Fitting a minibinder to an ArsR-type helix-turn-helix protein

How does a small helical protein hold on to a surface that is partly greasy, partly polar and dotted with positive charge? The target here, an HTH arsR-type domain-containing protein, presents serines, glutamines and lysines along a helix, beside strands bearing aromatic and aliphatic side chains. Covering the greasy parts is generally favorable, but each polar group stripped of water needs a new partner.

The target sequence is: MTENDTFLTNPRLFEEKANILKALAHPVRLCIVKGLIETGGSNVTNMQNCLDMPQSTISQHIGKLKAFGIIDWQRNGLEIIYSVSDENIKKLIEVLF

The starting binder, 87 residues long, is: STPFDAFMEADFKTLALANNLDDDFDDMSPGERQEALDRIEDAQDDVDRAHRRLMRESDSQDDKAIARQHVADVEQIVRRMEALVAQ

In silico complex, binder last:
């Protein structure tokens, strides 16, 4: 796949990358993503305990992260486990921290 | 399951719309704020519709319990967004 992705040949690629950066441009969302990478996955209750925020506030941030493909979810019994599977997101966070 | 997955999609859409209103609020006109709230409330209607379908079609009490909690979270979030726009 293309040795040279440019704005002229693939403007949507740049829009997608910019949207990922916009979704990460919030201290709470950065903290959530970093924590999910470090733990390998977590539910909202664990995030709530670490962030000292209402569950609904954390869920709101999760919604944005999910909408931009930054995190995934899977069902585990009575809970939803969120995780970061994209290696590029993991590398980006590693560079920042 | 398909009904559970459809519910979760509607739920995440509503959460994302609410987050966008929060993130962008200061940069929005009063009209844009109201339009964003209207979209959030429309998305909440979709959550309620998907919830009713899930309750009707699913055999899984775990699915129903998860959905019930998420509906409560959405209700709380929508009330916060309504209060935010009303200020």
């Amino acid at each position: 796949m293309t040795e040279n992705d440019t704005f002229l040949t693939n403007p949507r690629l740049f829009e997608e990358k910019a949207n990922i950066l916009k979704a990460l441009a919030h201290p709470v969302r950065l903290c959530i993503v970093k924590g999910l990478i470090e733990t390998g996955g977590s539910n909202v209750t664990n995030m709530q305990n670490c962030l000292d925020m209402p569950q609904s506030t954390i869920s709101q941030h999760i919604g944005k992260l999910k909408a931009f493909g930054i995190i995934d979810w899977q069902r585990n019994g009575l809970e939803i486990i969120y995780s970061v599977s994209d290696e590029n997101i993991k590398k980006l966070i590693e560079v920042l921290f | 399951s398909t009904p559970f997955d459809a519910f979760m999609e509607a739920d995440f859409k509503t959460l994302a719309l609410a987050n966008n209103l929060d993130d962008d609020f200061d940069d929005m006109s009063p009209g844009e704020r109201q339009e964003a709230l209207d979209r959030i409330e429309d998305a909440q209607d979709d959550v309620d519709r998907a919830h009713r379908r899930l309750m009707r079609e699913s055999d899984s009490q775990d699915d129903k319990a998860i959905a019930r909690q998420h509906v409560a979270d959405v209700e709380q979030i929508v009330r916060r967004m309504e209060a935010l726009v009303a200020q």

All structures and outcomes here are predicted by a model, and none is measured. The binder meets the target through its first and third helices, and each step makes one or two mutations in the best design so far and is ranked against it.

The first step changes leucine 15 to tyrosine and alanine 18 to arginine in the binder's first helix, where they rest on the target's Ser59 and Gln60, respectively. The variant ranks far lower and is dropped. The model cannot place it on the target with confidence, so crowding by the larger side chains is only a guess.

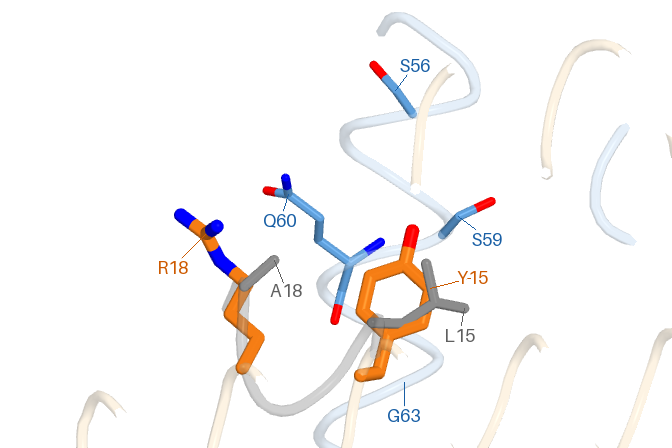
Leucine 15 to tyrosine and alanine 18 to arginine, with old side chains gray, new ones orange and the target's Ser56, Ser59, Gln60 and Gly63 blue. Only one of the repeated predictions is pictured each time, with dashes for its possible hydrogen bonds; the text goes by what most predictions agree on, which may be fewer bonds.

Next come aspartate 5 to glutamate and isoleucine 77 to valine. Asp5 grazes the target's Trp73, while Ile77, in the third helix, lies against the target's Ser56 and Gln60. Computed binding goes up sharply, and both mutations are kept. The new residues have the same partners, but the binder's Gln76 gains a hydrogen bond to Ser56, and its Asp73 settles against the target's Gln55. The smaller valine may let the helix seat better, though its effect is not isolated.

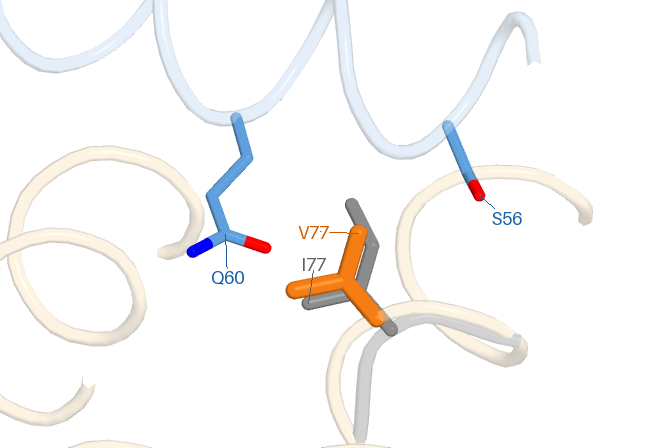
Isoleucine 77 to valine, beside the target's Ser56 and Gln60.

The binder's Asp22 hydrogen-bonds to the target's Gln60, and its Ile66 touches the target's Arg75, Leu78 and Ile80. Changing aspartate 22 to glutamate and isoleucine 66 to valine is predicted to be neutral, so neither is kept. Glu22 preserves the hydrogen bond and Val66 still reaches Leu78 and Ile80, which probably explains the tolerance.

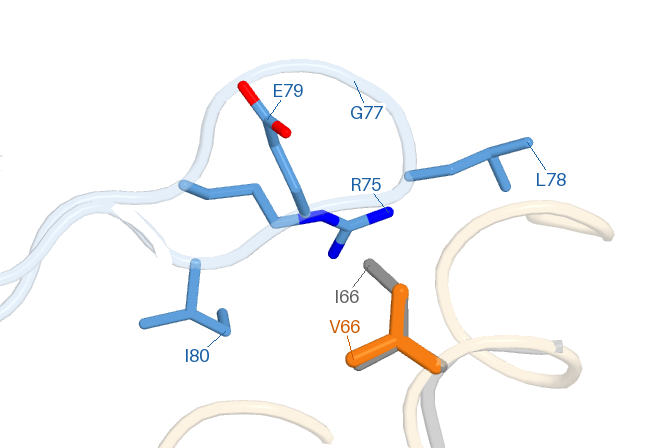
Isoleucine 66 to valine, near the target's Arg75, Leu78 and Ile80.

The following step pairs alanine 18 to glutamate with arginine 80 to glutamate. Ala18 now only brushes the target's Gln60, while Arg80, in the third helix, hydrogen-bonds to the target's Ser56 and Gln60. The pair ranks far lower and is discarded. Glu18 presses on Gln60, Glu80 hardly reaches Ser56, and the binder's Asp22 and Gln76 lose their hydrogen bonds to the target. Either mutation could be disturbing this polar network.

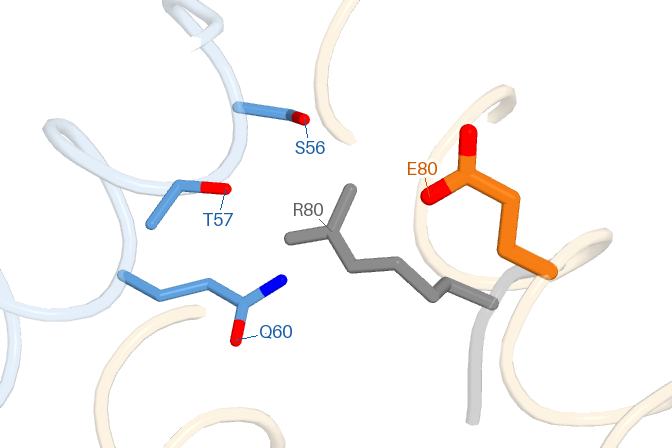
Arginine 80 to glutamate, with the target's Ser56, Thr57 and Gln60.

In the binder's first helix, Phe12 sits against the target's Lys66, Trp73 and Tyr82, and Asn20 hydrogen-bonds to the target's Lys64. With phenylalanine 12 to methionine and asparagine 20 to tryptophan, computed binding goes down steeply, and the pair is dropped. Met12 touches the target's Ile62 and Lys66, while Trp20 finds no lasting partner. Losing the bond to Lys64 may be part of the cost.

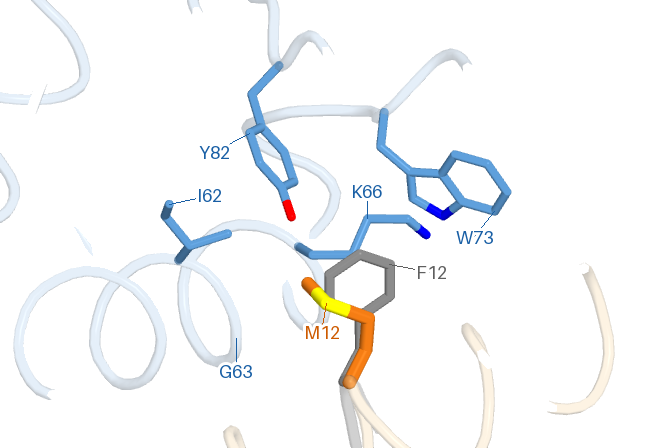
Phenylalanine 12 to methionine, among the target's Ile62, Lys66, Trp73 and Tyr82.

Another step changes phenylalanine 12 to isoleucine, at that same patch, and leucine 15 to phenylalanine, where the leucine touches the target's Ser59 and Gln60. This is predicted to be strongly deleterious and is not kept. Ile12 meets the target's Gly63 and Lys66, and Phe15 keeps leucine's partners, but the binder's Gln76 loses its hydrogen bond. A ring at position 15 or a branch near the backbone at 12 might shift how the binder sits.

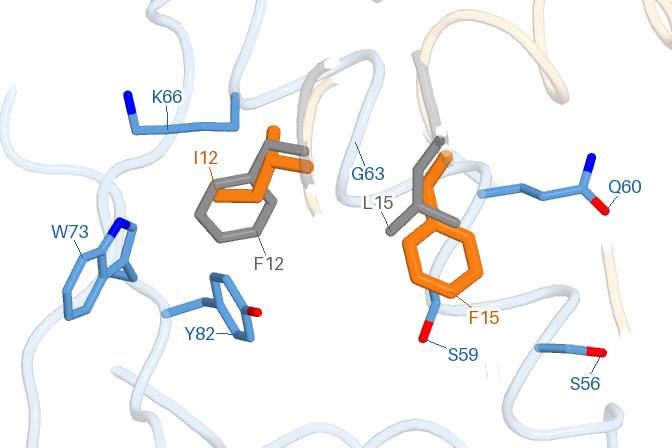
Phenylalanine 12 to isoleucine and leucine 15 to phenylalanine, with the target's Ser59, Gln60, Gly63 and Lys66.

Phenylalanine 12 to tryptophan comes with aspartate 62 to glutamate. The phenylalanine touches the target's Lys66, Trp73 and Tyr82, and the aspartate, in the third helix, touches its Leu78. The ranking is about unchanged, and the best design so far stands. Trp12 keeps those partners and hydrogen-bonds to Tyr82, and Glu62 also reaches the target's Gly77. These gains may be offset by the binder's Met8 lifting off the target's Trp73 and Ile80.

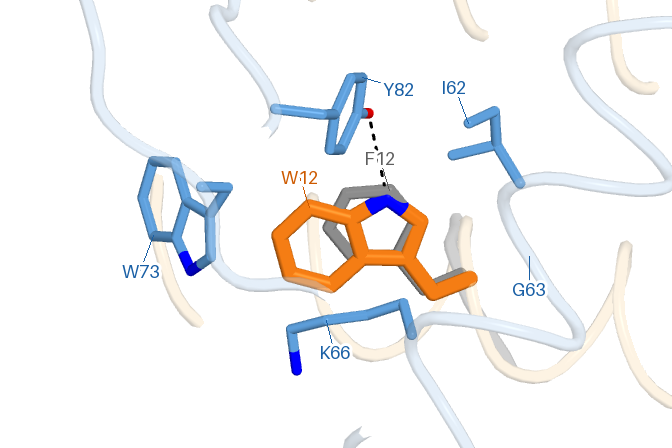
Phenylalanine 12 to tryptophan, beside the target's Lys66, Trp73 and Tyr82.

Phenylalanine 12 to leucine is then combined with arginine 80 to glutamate, replacing the ring beside the target's aromatics and the hydrogen-bond donor to its Ser56 and Gln60. The variant ranks higher and becomes the best design so far. Leu12 touches only the target's Lys66, Glu80 hydrogen-bonds to Ser56, and the binder's Ala16 and Ala18 close onto the target's Gly63 and Gln60. The first helix may fit more snugly. Glu80 is evidently acceptable here, which casts suspicion on Glu18 in the earlier pairing.

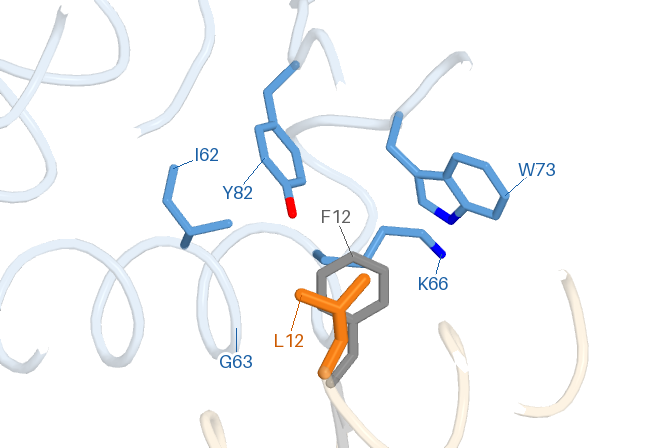
Phenylalanine 12 to leucine, with the target's Gly63, Lys66, Trp73 and Tyr82.

The binder's Asp62 leans on the target's Leu78, and its Asp63 forms a salt bridge with the target's Arg75. Mutating aspartate 62 to tryptophan and aspartate 63 to tryptophan sends computed binding far down, and both are rejected. No reliable bound arrangement emerges, though giving up a charge pair and adding two bulky rings is a plausible cause.

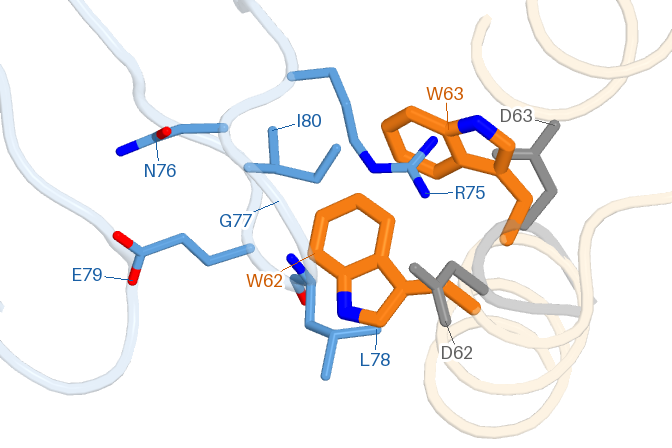
Aspartate 62 to tryptophan and aspartate 63 to tryptophan, overlaid on the earlier design's pose near the target's Arg75 and Leu78.

Alanine 18 to leucine and asparagine 20 to serine alter a contact with the target's Gln60 and a hydrogen bond to its Lys64. The result ranks far lower and is set aside. Leu18 still meets Gln60, Ser20 scarcely reaches Lys64, and the binder's Val77 and Glu80 lose their hold on the target. Serine may be too short, or the leucine may wedge the third helix away.

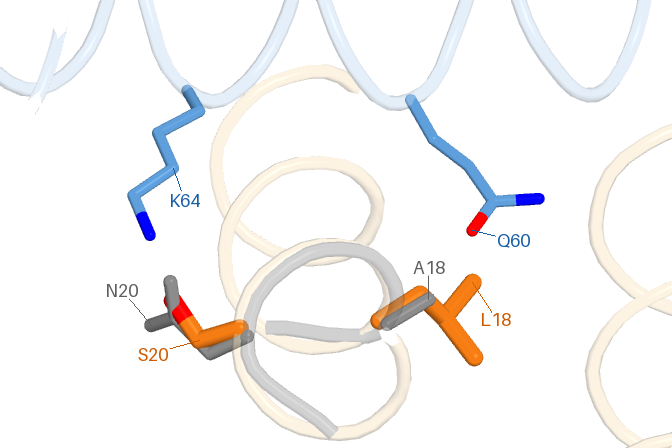
Alanine 18 to leucine and asparagine 20 to serine, by the target's Gln60 and Lys64.

Asparagine 19 to alanine is made alone. The asparagine hydrogen-bonds to the target's Arg29 and His61 and lies against its Gln60, His61 and Lys64. The mutation is predicted to be beneficial and is carried forward. Ala19 retains only the packing against Gln60 and Lys64, so the contacts do not explain the gain. Perhaps those hydrogen bonds do not repay the cost of taking an amide out of water, and alanine also favors a helix more than asparagine does.

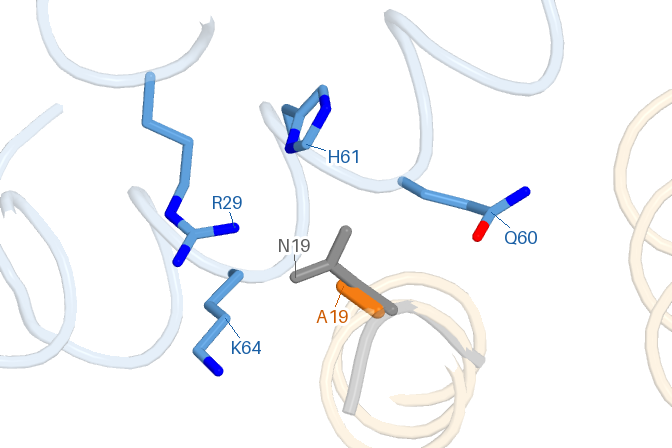
Asparagine 19 to alanine, with the target's Arg29, Gln60, His61 and Lys64.

Two binder alanines, resting on the target's Gly63 and Gln60, change next: alanine 16 to leucine and alanine 18 to isoleucine. Computed binding goes down a long way, so the alanines stay. Leu16 meets the target's Lys64 and Ala67 instead, and Ile18 remains on Gln60 while the binder's Val77 loses it. The added bulk probably holds the helices apart.

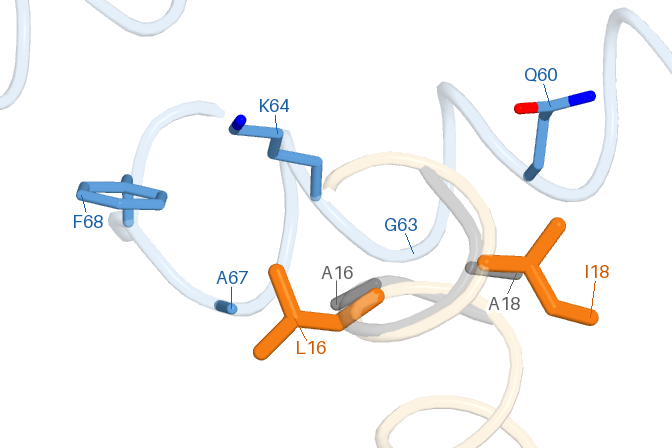
Alanine 16 to leucine and alanine 18 to isoleucine, near the target's Gln60, Gly63, Lys64 and Ala67.

The binder's Asp23 forms salt bridges with the target's Arg29 and Lys64, while its Met81 just skims the target's Gln60. Aspartate 23 to glutamine with methionine 81 to threonine ranks lower and is not kept. Gln23 manages a hydrogen bond to Lys64, and Thr81 makes no consistent contact. The missing negative charge between two basic residues is the likelier cause.

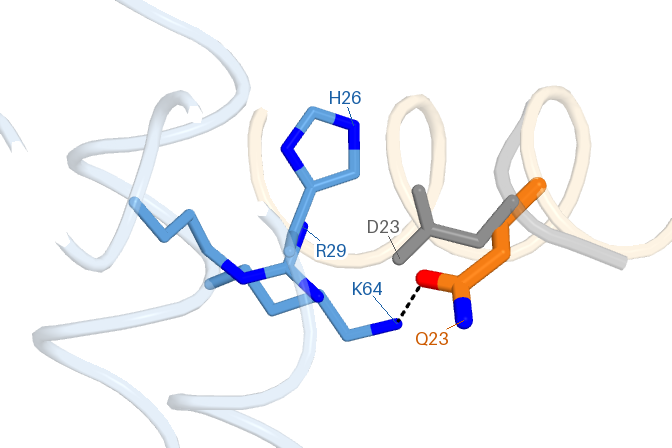
Aspartate 23 to glutamine, beside the target's His26, Arg29 and Lys64.

Methionine 8 to phenylalanine accompanies alanine 19 to tryptophan. Met8 covers the target's Trp73 and Ile80, and Ala19 touches the target's Gln60 and Lys64. The pair is predicted to be highly deleterious and is dropped. Both rings keep those partners, and Phe8 adds the target's Tyr82, but the binder's Asp23 loses its salt bridge to the target's Arg29. Tryptophan may be crowding that charge pair.

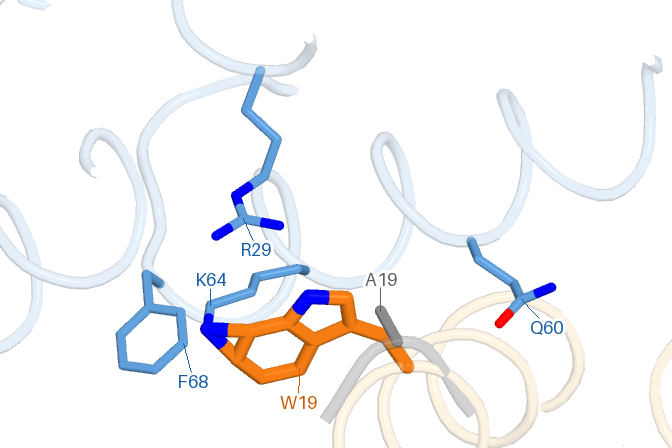
Alanine 19 to tryptophan, among the target's Arg29, Gln60, Lys64 and Phe68.

Alanine 16 to tryptophan and alanine 18 to tyrosine revisit the positions facing the target's Gly63 and Gln60. This variant ranks far lower and is discarded. Trp16 spreads over the target's Gly63, Lys64 and Ala67, and Tyr18 meets Gln60, while the binder's Glu5 leaves the target's Trp73. There seems to be too little room for rings here.

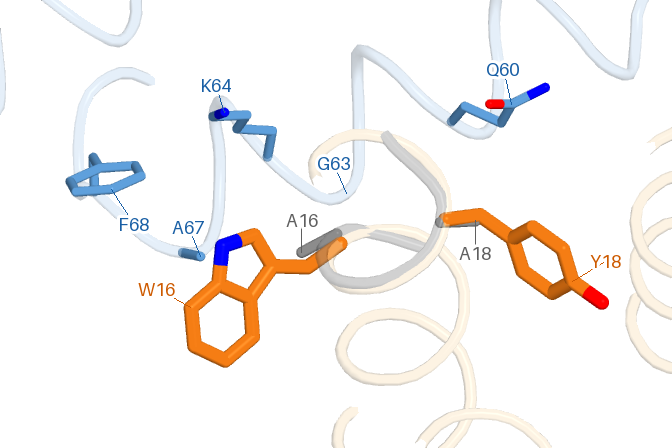
Alanine 16 to tryptophan and alanine 18 to tyrosine, with the target's Gln60, Gly63, Lys64 and Ala67.

The binder's Leu15 rests on the target's Ser59, and its Ile66 on the target's Arg75 and Leu78. With leucine 15 to alanine and isoleucine 66 to arginine, computed binding goes down, and neither is retained. Ala15 makes only glancing contacts, while Arg66 hydrogen-bonds to the backbone of Leu78 and lies along the target's Glu79 and Ile80. Alanine may leave a gap, and arginine may be unwelcome near the positive Arg75.

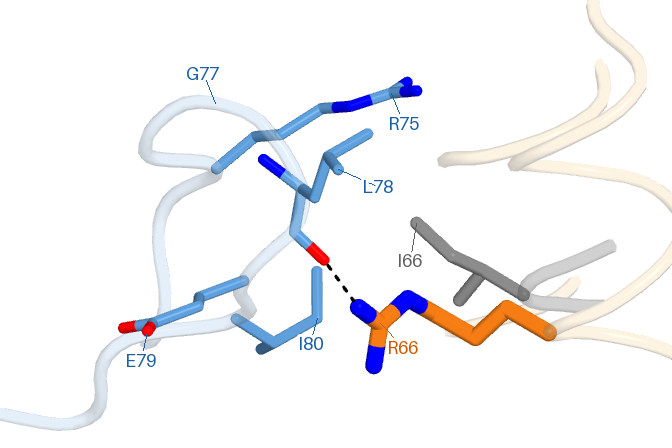
Isoleucine 66 to arginine, near the target's Arg75, Leu78, Glu79 and Ile80.

Isoleucine 66 to valine is now made on its own, shortening the side chain that touches the target's Arg75 and Leu78. It is predicted to be neutral, and isoleucine stays. Val66 touches the target's Leu78 and Ile80, and the binder's Asp62 gains a backbone hydrogen bond with Arg75. Either branched hydrophobic residue appears to suit this spot.

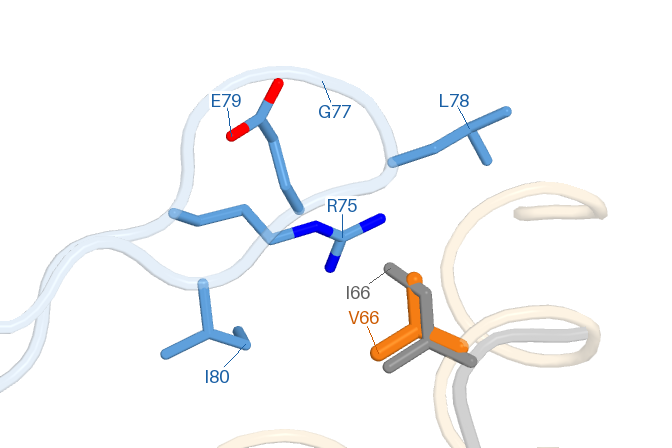
Isoleucine 66 to valine, beside the target's Arg75, Leu78 and Ile80.

Serine 60 to aspartate changes a binder loop residue that only brushes the target's Arg75. Computed binding holds about level, so serine remains. Asp60 does form a salt bridge with Arg75, but it may add little because the binder's Asp63 already pairs with that arginine.

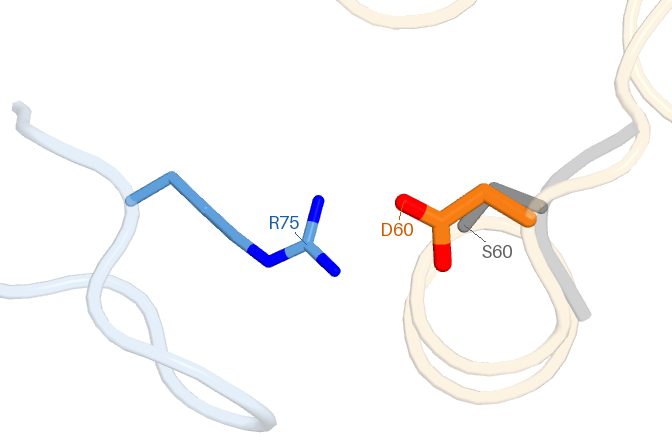
Serine 60 to aspartate, with the target's Arg75.

The best design overall ranks far higher than the start and has a confidently predicted interface. It carries aspartate 5 to glutamate, phenylalanine 12 to leucine, asparagine 19 to alanine, isoleucine 77 to valine and arginine 80 to glutamate.

Its sequence is: STPFEAFMEADLKTLALAANLDDDFDDMSPGERQEALDRIEDAQDDVDRAHRRLMRESDSQDDKAIARQHVADVEQVVREMEALVAQ

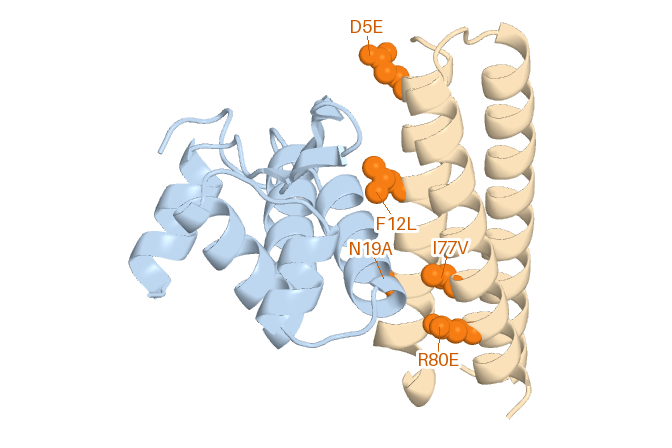
The final complex, with the target pale blue, the binder pale orange and side chains that differ from the start as orange spheres.

The predictions favor a binder that lies close against the target's helix. That means alanine at binder positions 16, 18 and 19, facing the target's Gln60, Gly63 and Lys64, with leucines at binder positions 12 and 15 and valine at 77. Every variant that enlarges one of those alanines ranks far lower, although each carries two mutations. Toward the target's strands, the binder's Phe4, Met8 and Ile66 provide hydrophobic cover for the target's Trp73, Leu78 and Ile80, and valine serves about equally well at binder position 66.

Around this core, the favored design pairs its Asp23 with the target's Arg29 and Lys64, and its Asp63 with the target's Arg75. Its Asn20, Asp73 and Glu80 hydrogen-bond to the target's Lys64, Gln55 and Ser56, respectively. The predictions argue against removing those charge pairs, replacing Asn20, or making Leu15 aromatic or tiny. They also discourage adding contacts for their own sake, since an extra salt bridge can change little and a small side chain that fits can outrank one that makes hydrogen bonds.